Side-chain changes in a minibinder against a bacterial nucleotidyltransferase

A surface that combines exposed hydrophobic side chains with open backbone poses two chemical problems: the side chains need covering, and any backbone group taken out of water needs a new hydrogen-bond partner. The site examined here, on a bacterial nucleotidyltransferase family protein, is such a surface, and the binder is a helical protein of 92 residues. All structures and binding outcomes below come from computation, not from experiment.

Target sequence: MLAQGSTLQSVVRHAEELRAAIGPLGGHNLAVFGSVARGEDRADSDVDLLIDLDEGTGLFALLRMQRLAEDILQRTVDLVPRSGLKPDVAARAFSEAVPLCDHRDRGFDSAVPDNRHR

Starting binder sequence: SLTMASVYRLAPLIPYQVAGFRRYARRHLPSKEAQIRALRKMRKNSLGELDVMRRALIEQGEDEERVNRLIDRAERELNRSFDRAIRRVERQ

In silico complex, binder last:
């Protein structure tokens, strides 16, 4: 079932598959930003993904990451490396970014997250 | 998988991929200098990828002269495409 206006949830559901495909090519710390993260996307909007790239990542690895992400998500994907972004772009993107693997990557199950301690 | 055929299919895409990366740089990076730095870094890294492909094809038993001819052509196209991209940024 496809959730209406929920491209974000579709992307989040594929987080593990995205990491498994892209990680071996040198990409990590994926996060959704832009219109999808804000819930303002249209059916034909690009999925904007923030990414960190390993040192030495070239054009051919980046192309393959983009193609794999597009195949997994069945959407056009714009991979945006975090390094060197314009300050205003970085401030907006980081403030709205939805990490694909923040809590789940640390091995926590569905139990209460540790970071809620007061 | 890496084959001679896969490199043949990849080489014609190089101009389009470099143009795409230039558009990314223009859209997201803060200055002409940052854009040129990113283009130069991406060129260096991509030439490194072609060197890895060259070595791997030879290790797989492909003819060294044929591999070198194919990879040298891809390297020339990569350098031409990045030179064009850098010149475009310089003209901004």
């Amino acid at each position: 079932m496809l959730a209406q206006g929920s491209t974000l949830q579709s992307v989040v559901r594929h987080a593990e598959e995205l990491r498994a495909a892209i990680g071996p090519l040198g990409g990590h710390n994926l996060a959704v930003f832009g219109s999808v993260a804000r819930g303002e996307d249209r059916a034909d909007s690009d999925v904007d993904l923030l990414i960190d790239l390993d040192e030495g990542t070239g054009l051919f690895a980046l192309l393959r990451m983009q193609r794999l992400a597009e195949d997994i998500l069945q959407r056009t994907v714009d991979l945006v490396p975090r390094s060197g972004l314009k300050p205003d772009v970085a401030a907006r993107a980081f403030s709205e970014a939805v990490p694909l693997c923040d809590h789940r990557d640390r091995g926590f199950d569905s139990a209460v997250p540790d970071n809620r301690h007061r | 998988s890496l084959t001679m055929a896969s490199v043949y299919r990849l080489a014609p895409l190089i101009p389009y991929q470099v143009a795409g990366f230039r558009r990314y740089a223009r859209r997201h990076l803060p200055s002409k200098e940052a854009q040129i730095r990113a283009l130069r870094k991406m060129r260096k890294n991509s030439l490194g990828e072609l060197d890895v492909m060259r070595r791997a094809l030879i290790e797989q038993g492909e003819d060294e002269e044929r591999v070198n001819r194919l990879i040298d052509r891809a390297e020339r196209e990569l350098n031409r495409s990045f030179d064009r991209a850098i010149r475009r940024v310089e003209r901004q």

The binder's first two helices meet the target along E55 to L63, where a loop enters a helix bearing L59 and F60, and along D78 to V89, which spans a strand, a loop and the start of another helix. Each variant is compared with the parent sequence, meaning the best design so far, and only improvements are carried forward.

M42->F changes a methionine in the binder's second helix that rests against target G58 and L59. The predicted consequence for complex formation is a large loss. The variant cannot be placed on the target with confidence, possibly because a rigid ring cannot follow the surface as the flexible methionine does.

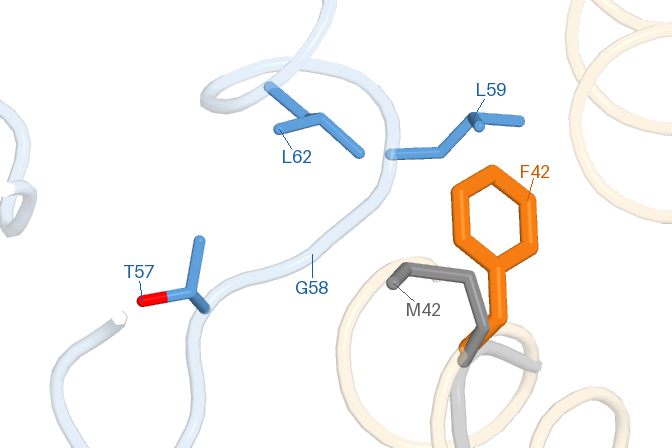
M42->F laid onto the parent pose near target G58 and L59, with the old side chain gray, the new one orange and target residues blue. Dashes in these pictures mark polar contacts in a single prediction; the discussion ignores those that don't recur across predictions.

Y24->W enlarges a first-helix ring that lies on target V80 and P81. Modelled binding shows a loss relative to the parent sequence. Tryptophan keeps P81 but gives up V80, suggesting that the shape of the ring matters more than its area.

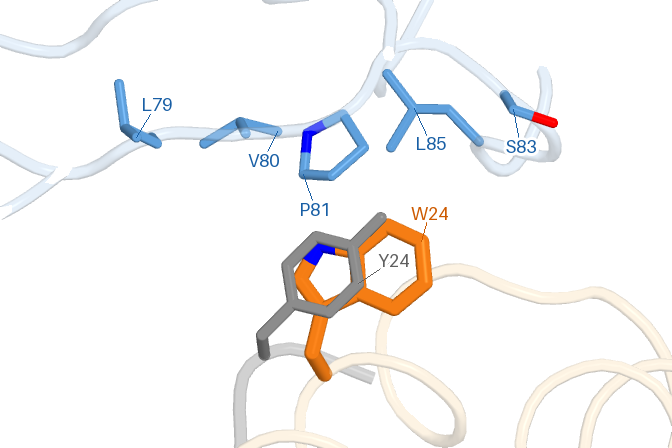
Y24->W beside target V80 and P81.

Y24->V replaces the same ring over target V80 and P81 with a short, branched side chain. Predicted affinity decreases. Valine touches target D78 instead. Binder R27 gains salt bridges to target D46 and D48, and binder H28 meets target F33, but both lose their hydrogen bonds to target K86, and H28 leaves target L85. Tyrosine may help hold this end of the helix in register.

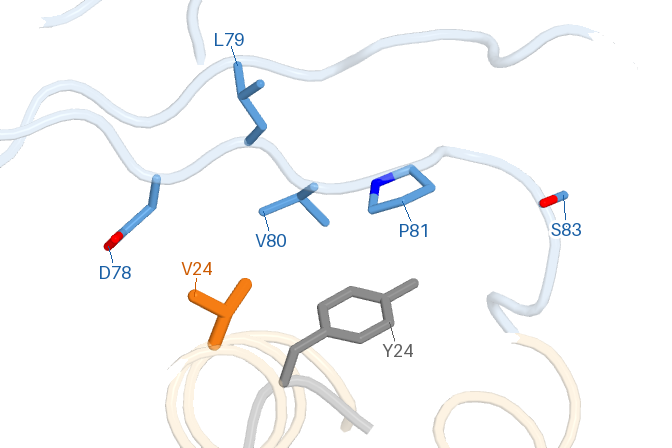
Y24->V near target D78, V80 and P81.

F21->K alters a first-helix phenylalanine that only grazes target L59 and L62. The computed interaction suffers severely, and no reliable arrangement of the complex emerges. Such light contact hardly explains the loss; the ring may support the binder's own core, or a charge may be unwelcome beside the target's leucines.

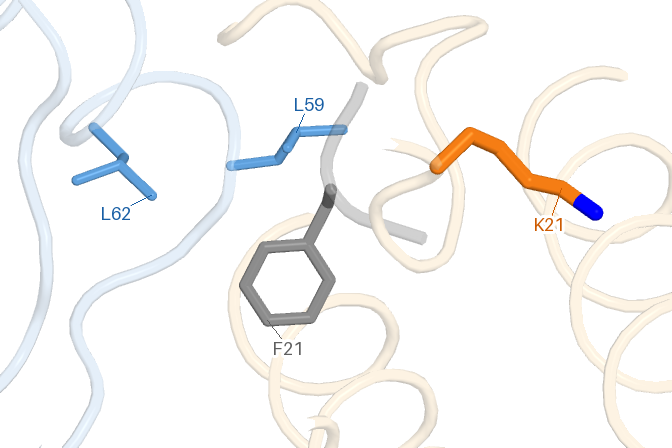
F21->K laid onto the parent pose near target L59 and L62.

R91->A shortens a third-helix arginine that has no persistent contact with the target. Per the model, recognition probably remains intact. Alanine makes no contact either. Binder V18 now touches target L59 and binder Y24 hydrogen-bonds to the backbone of target P81, without apparent benefit, so the parent sequence is retained.

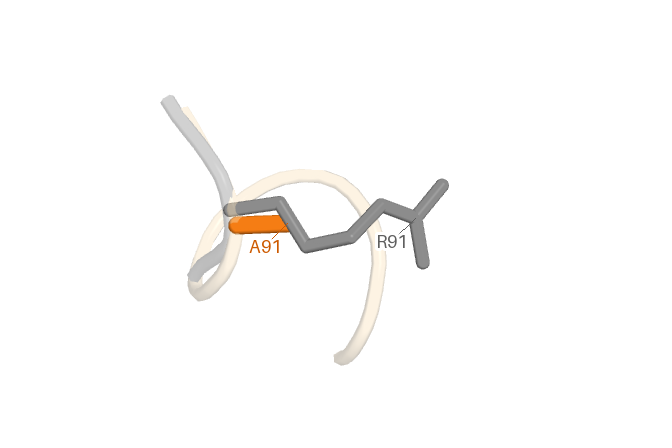
R91->A, with no target residue close enough to be drawn.

E49->D shortens a second-helix glutamate that lies against target G58 and F60 and hydrogen-bonds to the backbone of target L59, F60 and A61. For complex formation, the prediction is a large loss, with the binder's placement uncertain. The first turn of a helix exposes amide groups that a carboxylate can cap. Aspartate has the same charge but probably lacks the reach.

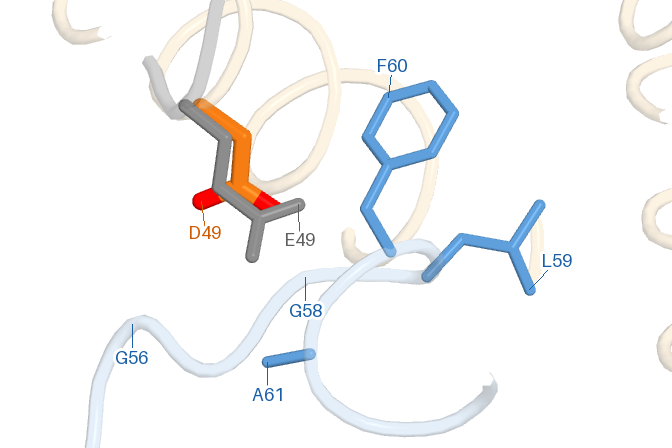
E49->D beside target L59, F60 and A61.

N45->L concerns a second-helix asparagine that contacts target G56 and T57 and hydrogen-bonds to the T57 backbone. Computed binding falls far below that of the parent sequence, and no dependable complex is obtained. Leucine is similar in size but its side chain cannot hydrogen-bond, which would leave the target's loop covered without a polar partner.

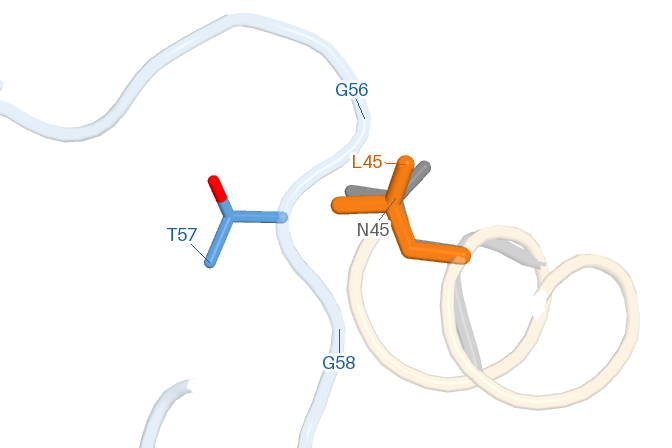
N45->L laid onto the parent pose near target G56, T57 and G58.

Q17->G removes a first-helix side chain that leans on target L59 and L63. Predicted affinity increases, and this variant becomes the parent sequence. Glycine only brushes those leucines, while binder Y24 gains a hydrogen bond to the backbone of target P81. Removing a polar group from a hydrophobic patch may let the helix settle better. The new bond is a doubtful explanation by itself, since it also appears with R91->A.

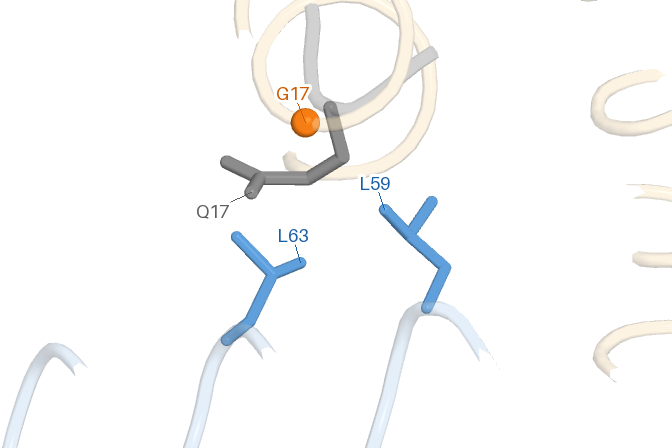
Q17->G opposite target L59 and L63.

S46->Q lengthens a second-helix serine that hydrogen-bonds to the backbone of target L59. The modelled interaction suffers heavily, leaving no well-defined binding mode. Serine's short reach implies a close approach here, and glutamine probably holds the two surfaces apart.

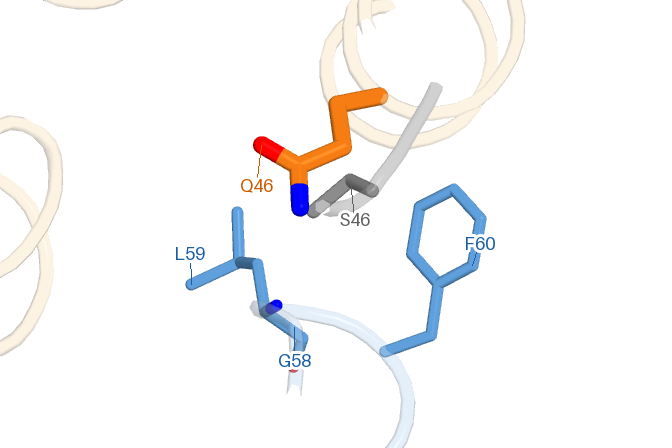
S46->Q beside target G58, L59 and F60.

L78->E puts a charge on the binder's third helix, where leucine makes marginal contact with target L59 and F60. The model indicates strongly impaired recognition. Glutamate grazes only L59; binder L10 picks up target R64, and binder H28 loses the contact it has with target V80 in the parent sequence. A carboxylate is probably costly between the binder's core and the hydrophobic patch.

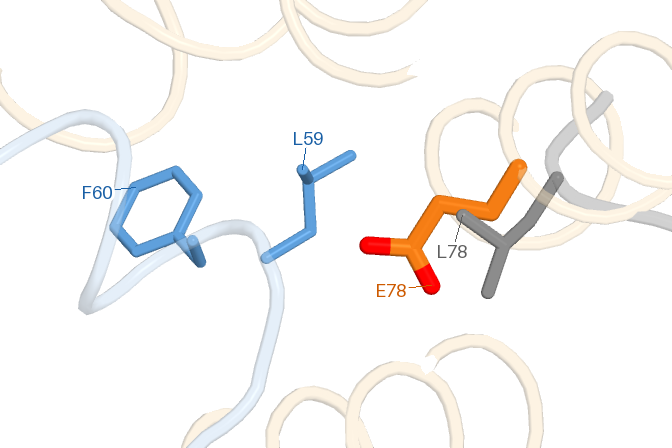
L78->E near target L59 and F60.

H28->Y changes a first-helix histidine that touches target V80 and L85 and forms a backbone-to-backbone hydrogen bond with target K86. The predicted effect on complex formation is a gain, and the change joins Q17->G in the parent sequence. Tyrosine preserves those contacts and extends to target V89, although binder Y24 loses its hydrogen bond to target P81. The larger ring likely covers this hydrophobic cluster more fully.

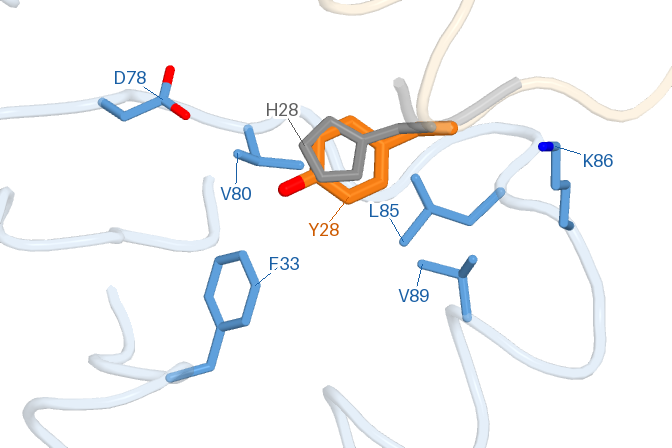
H28->Y among target V80, L85, K86 and V89.

Y16->F removes the hydroxyl from a first-helix tyrosine with no lasting target contact. Modelled binding is on a par with the parent sequence. Phenylalanine also stays clear of the target, so the hydroxyl appears dispensable.

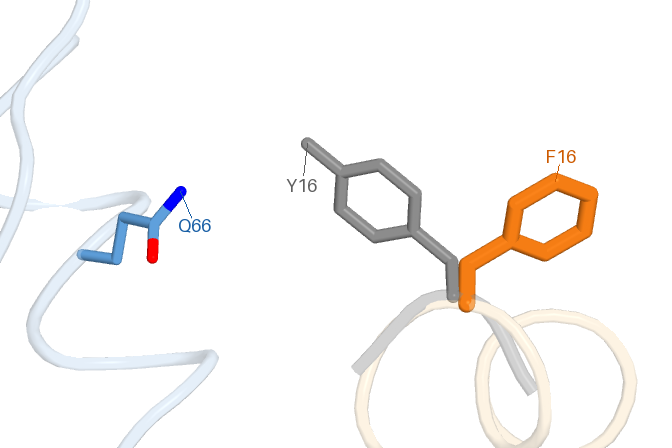
Y16->F near target Q66.

Y24->A strips away the binder ring that covers target V80 and P81. Affinity is predicted to decrease. Alanine makes no sustained contact with the target. Tryptophan, valine and alanine all lose V80, which suggests that tyrosine's advantage lies in spanning both residues.

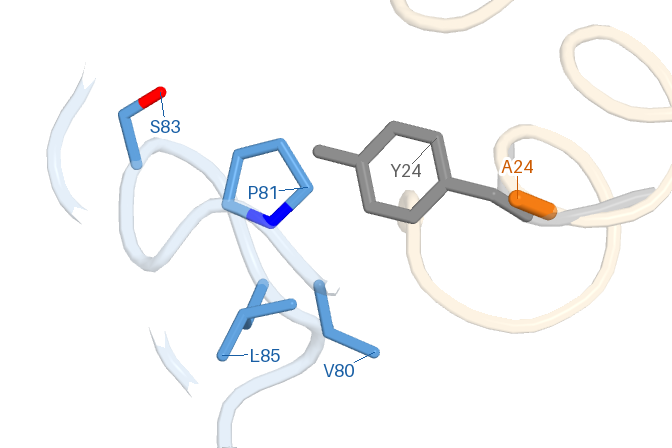
Y24->A opposite target V80 and P81.

M53->I changes a second-helix methionine that touches target F60. The computed interaction is essentially unaffected. Isoleucine no longer holds that contact, implying that it is peripheral, perhaps because other binder residues still surround the ring.

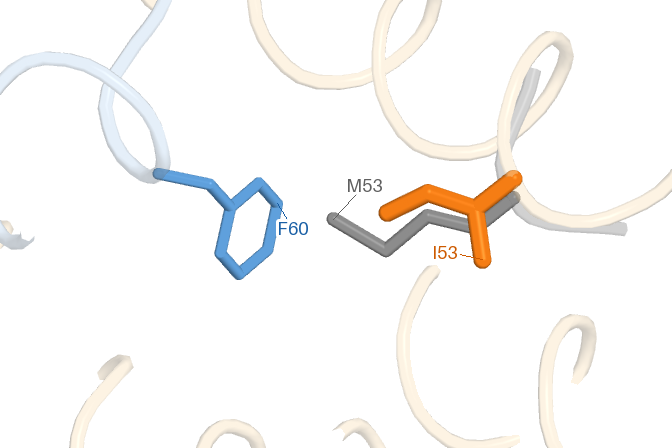
M53->I near target F60.

L10->M alters a first-helix leucine that also sits against target F60. According to the model, recognition is probably preserved. Methionine keeps the contact, and either aliphatic side chain seems adequate here.

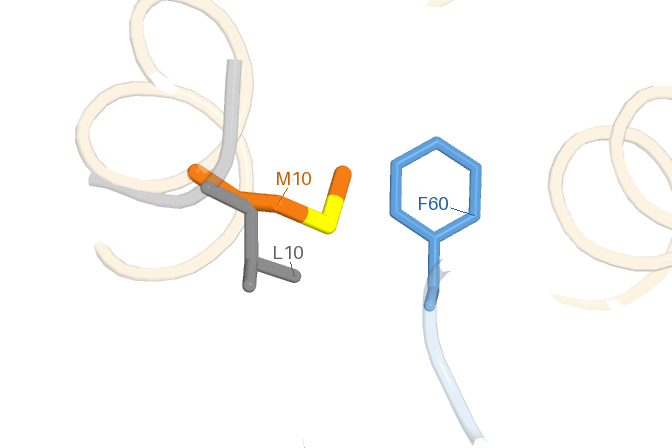
L10->M beside target F60.

L29->D changes a leucine, in the loop after the binder's first helix, that rests on target G84. The expected consequence for complex formation is a large loss. Aspartate only skims target G84 and K86, and binder R27 loses its hydrogen bond to the K86 backbone. New contacts from binder S46 to target F60 and from binder E49 to the target G58 backbone do not compensate. A short, charged side chain probably fails to seat the two loops together.

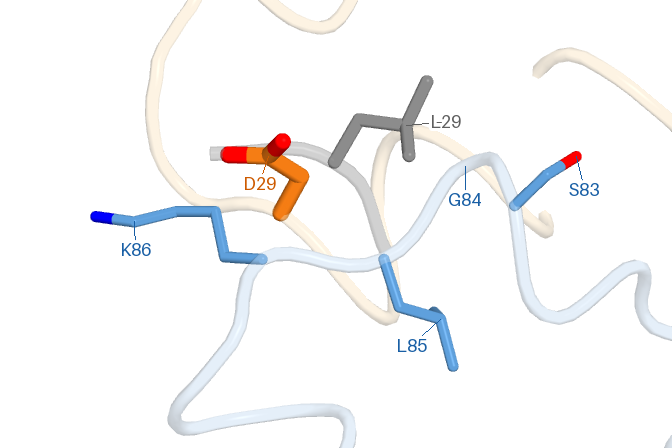
L29->D beside target G84 and K86.

L50->I moves the branch point of a second-helix side chain in contact with target F60. Predicted binding matches that of the parent sequence. Isoleucine still meets the ring, so hydrophobic character may matter more than exact shape.

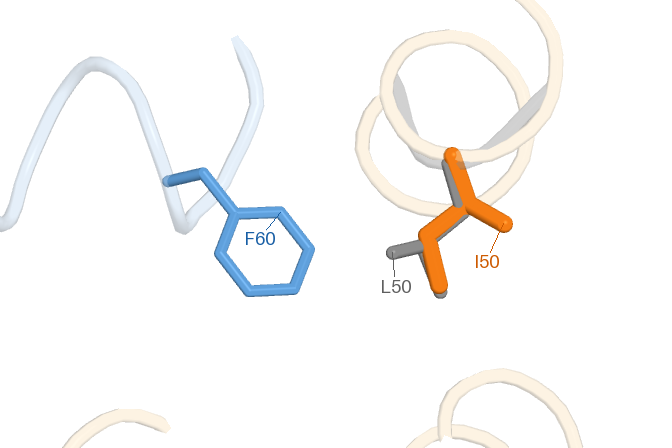
L50->I beside target F60.

M42->Y places a phenolic ring where the binder's methionine meets target G58 and L59. Computed affinity decreases. Tyrosine keeps G58 but loses L59, and the parent's salt bridge between binder K41 and target E55 disappears, although binder S46 gains target F60 and binder E49 bonds to the target G58 backbone. As with phenylalanine, a rigid ring seems to fit poorly. The milder loss cannot be assigned to the hydroxyl, because the parent sequences differ.

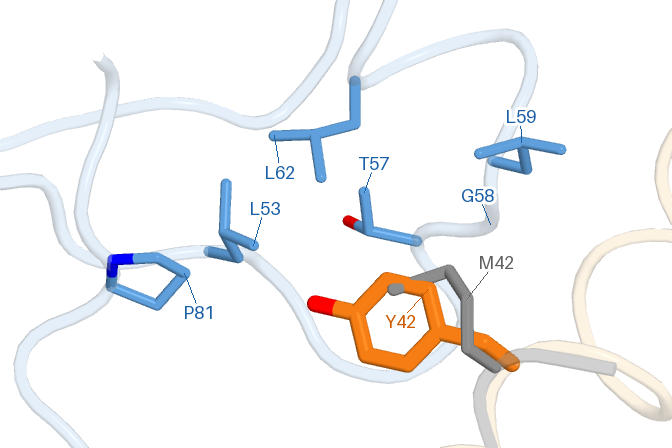
M42->Y near target T57, G58 and L59.

E49->M removes the binder carboxylate that caps the backbone of target L59, F60 and A61, from a side chain that also touches target G58 and F60. The predicted interaction suffers. Methionine retains only the F60 contact and makes none of the hydrogen bonds. Taken with aspartate, this suggests that the position needs both length and a hydrogen-bond acceptor.

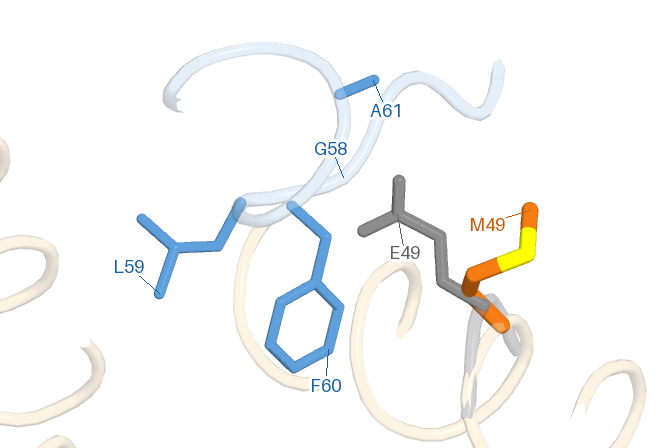
E49->M beside target G58, L59, F60 and A61.

The best design overall is Q17->G/H28->Y, which is predicted to bind far better than the starting sequence and has a confidently modelled interface.

Final binder sequence: SLTMASVYRLAPLIPYGVAGFRRYARRYLPSKEAQIRALRKMRKNSLGELDVMRRALIEQGEDEERVNRLIDRAERELNRSFDRAIRRVERQ

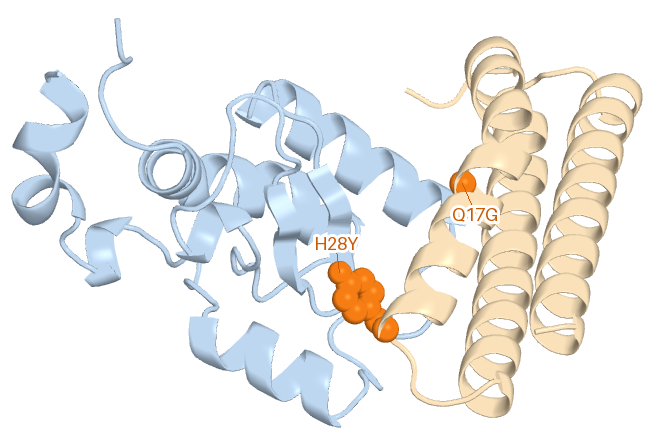
The final complex, with the target pale blue, the binder pale orange and the changed positions, Q17->G/H28->Y, as orange spheres.

For this target, the predictions favor precisely sized polar side chains along the backbone from T57 to A61: asparagine at binder position 45, serine at 46 and glutamate at 49, with a flexible methionine beside them at 42. On the other part of the site they favor tyrosine at binder 24 over target V80 and P81, tyrosine at binder 28 over target V80, L85 and V89, and leucine at binder 29 against target G84, with the hydrogen bonds to target K86 preserved. Glycine is preferred to glutamine at binder 17, opposite target L59 and L63. Around target F60, binder positions 10, 50 and 53 accept the conservative hydrophobic changes tried, while the changes at 16 and 91 make little difference.

The predictions argue against aromatic rings at binder 42, a long side chain at 46, a shortened or nonpolar one at 49, loss of hydrogen bonding at 45, and enlarging or trimming the ring at 24. They also disfavor the charges tried at binder 21, 29 and 78, even though the original side chains at 21 and 78 make only faint contact with the target.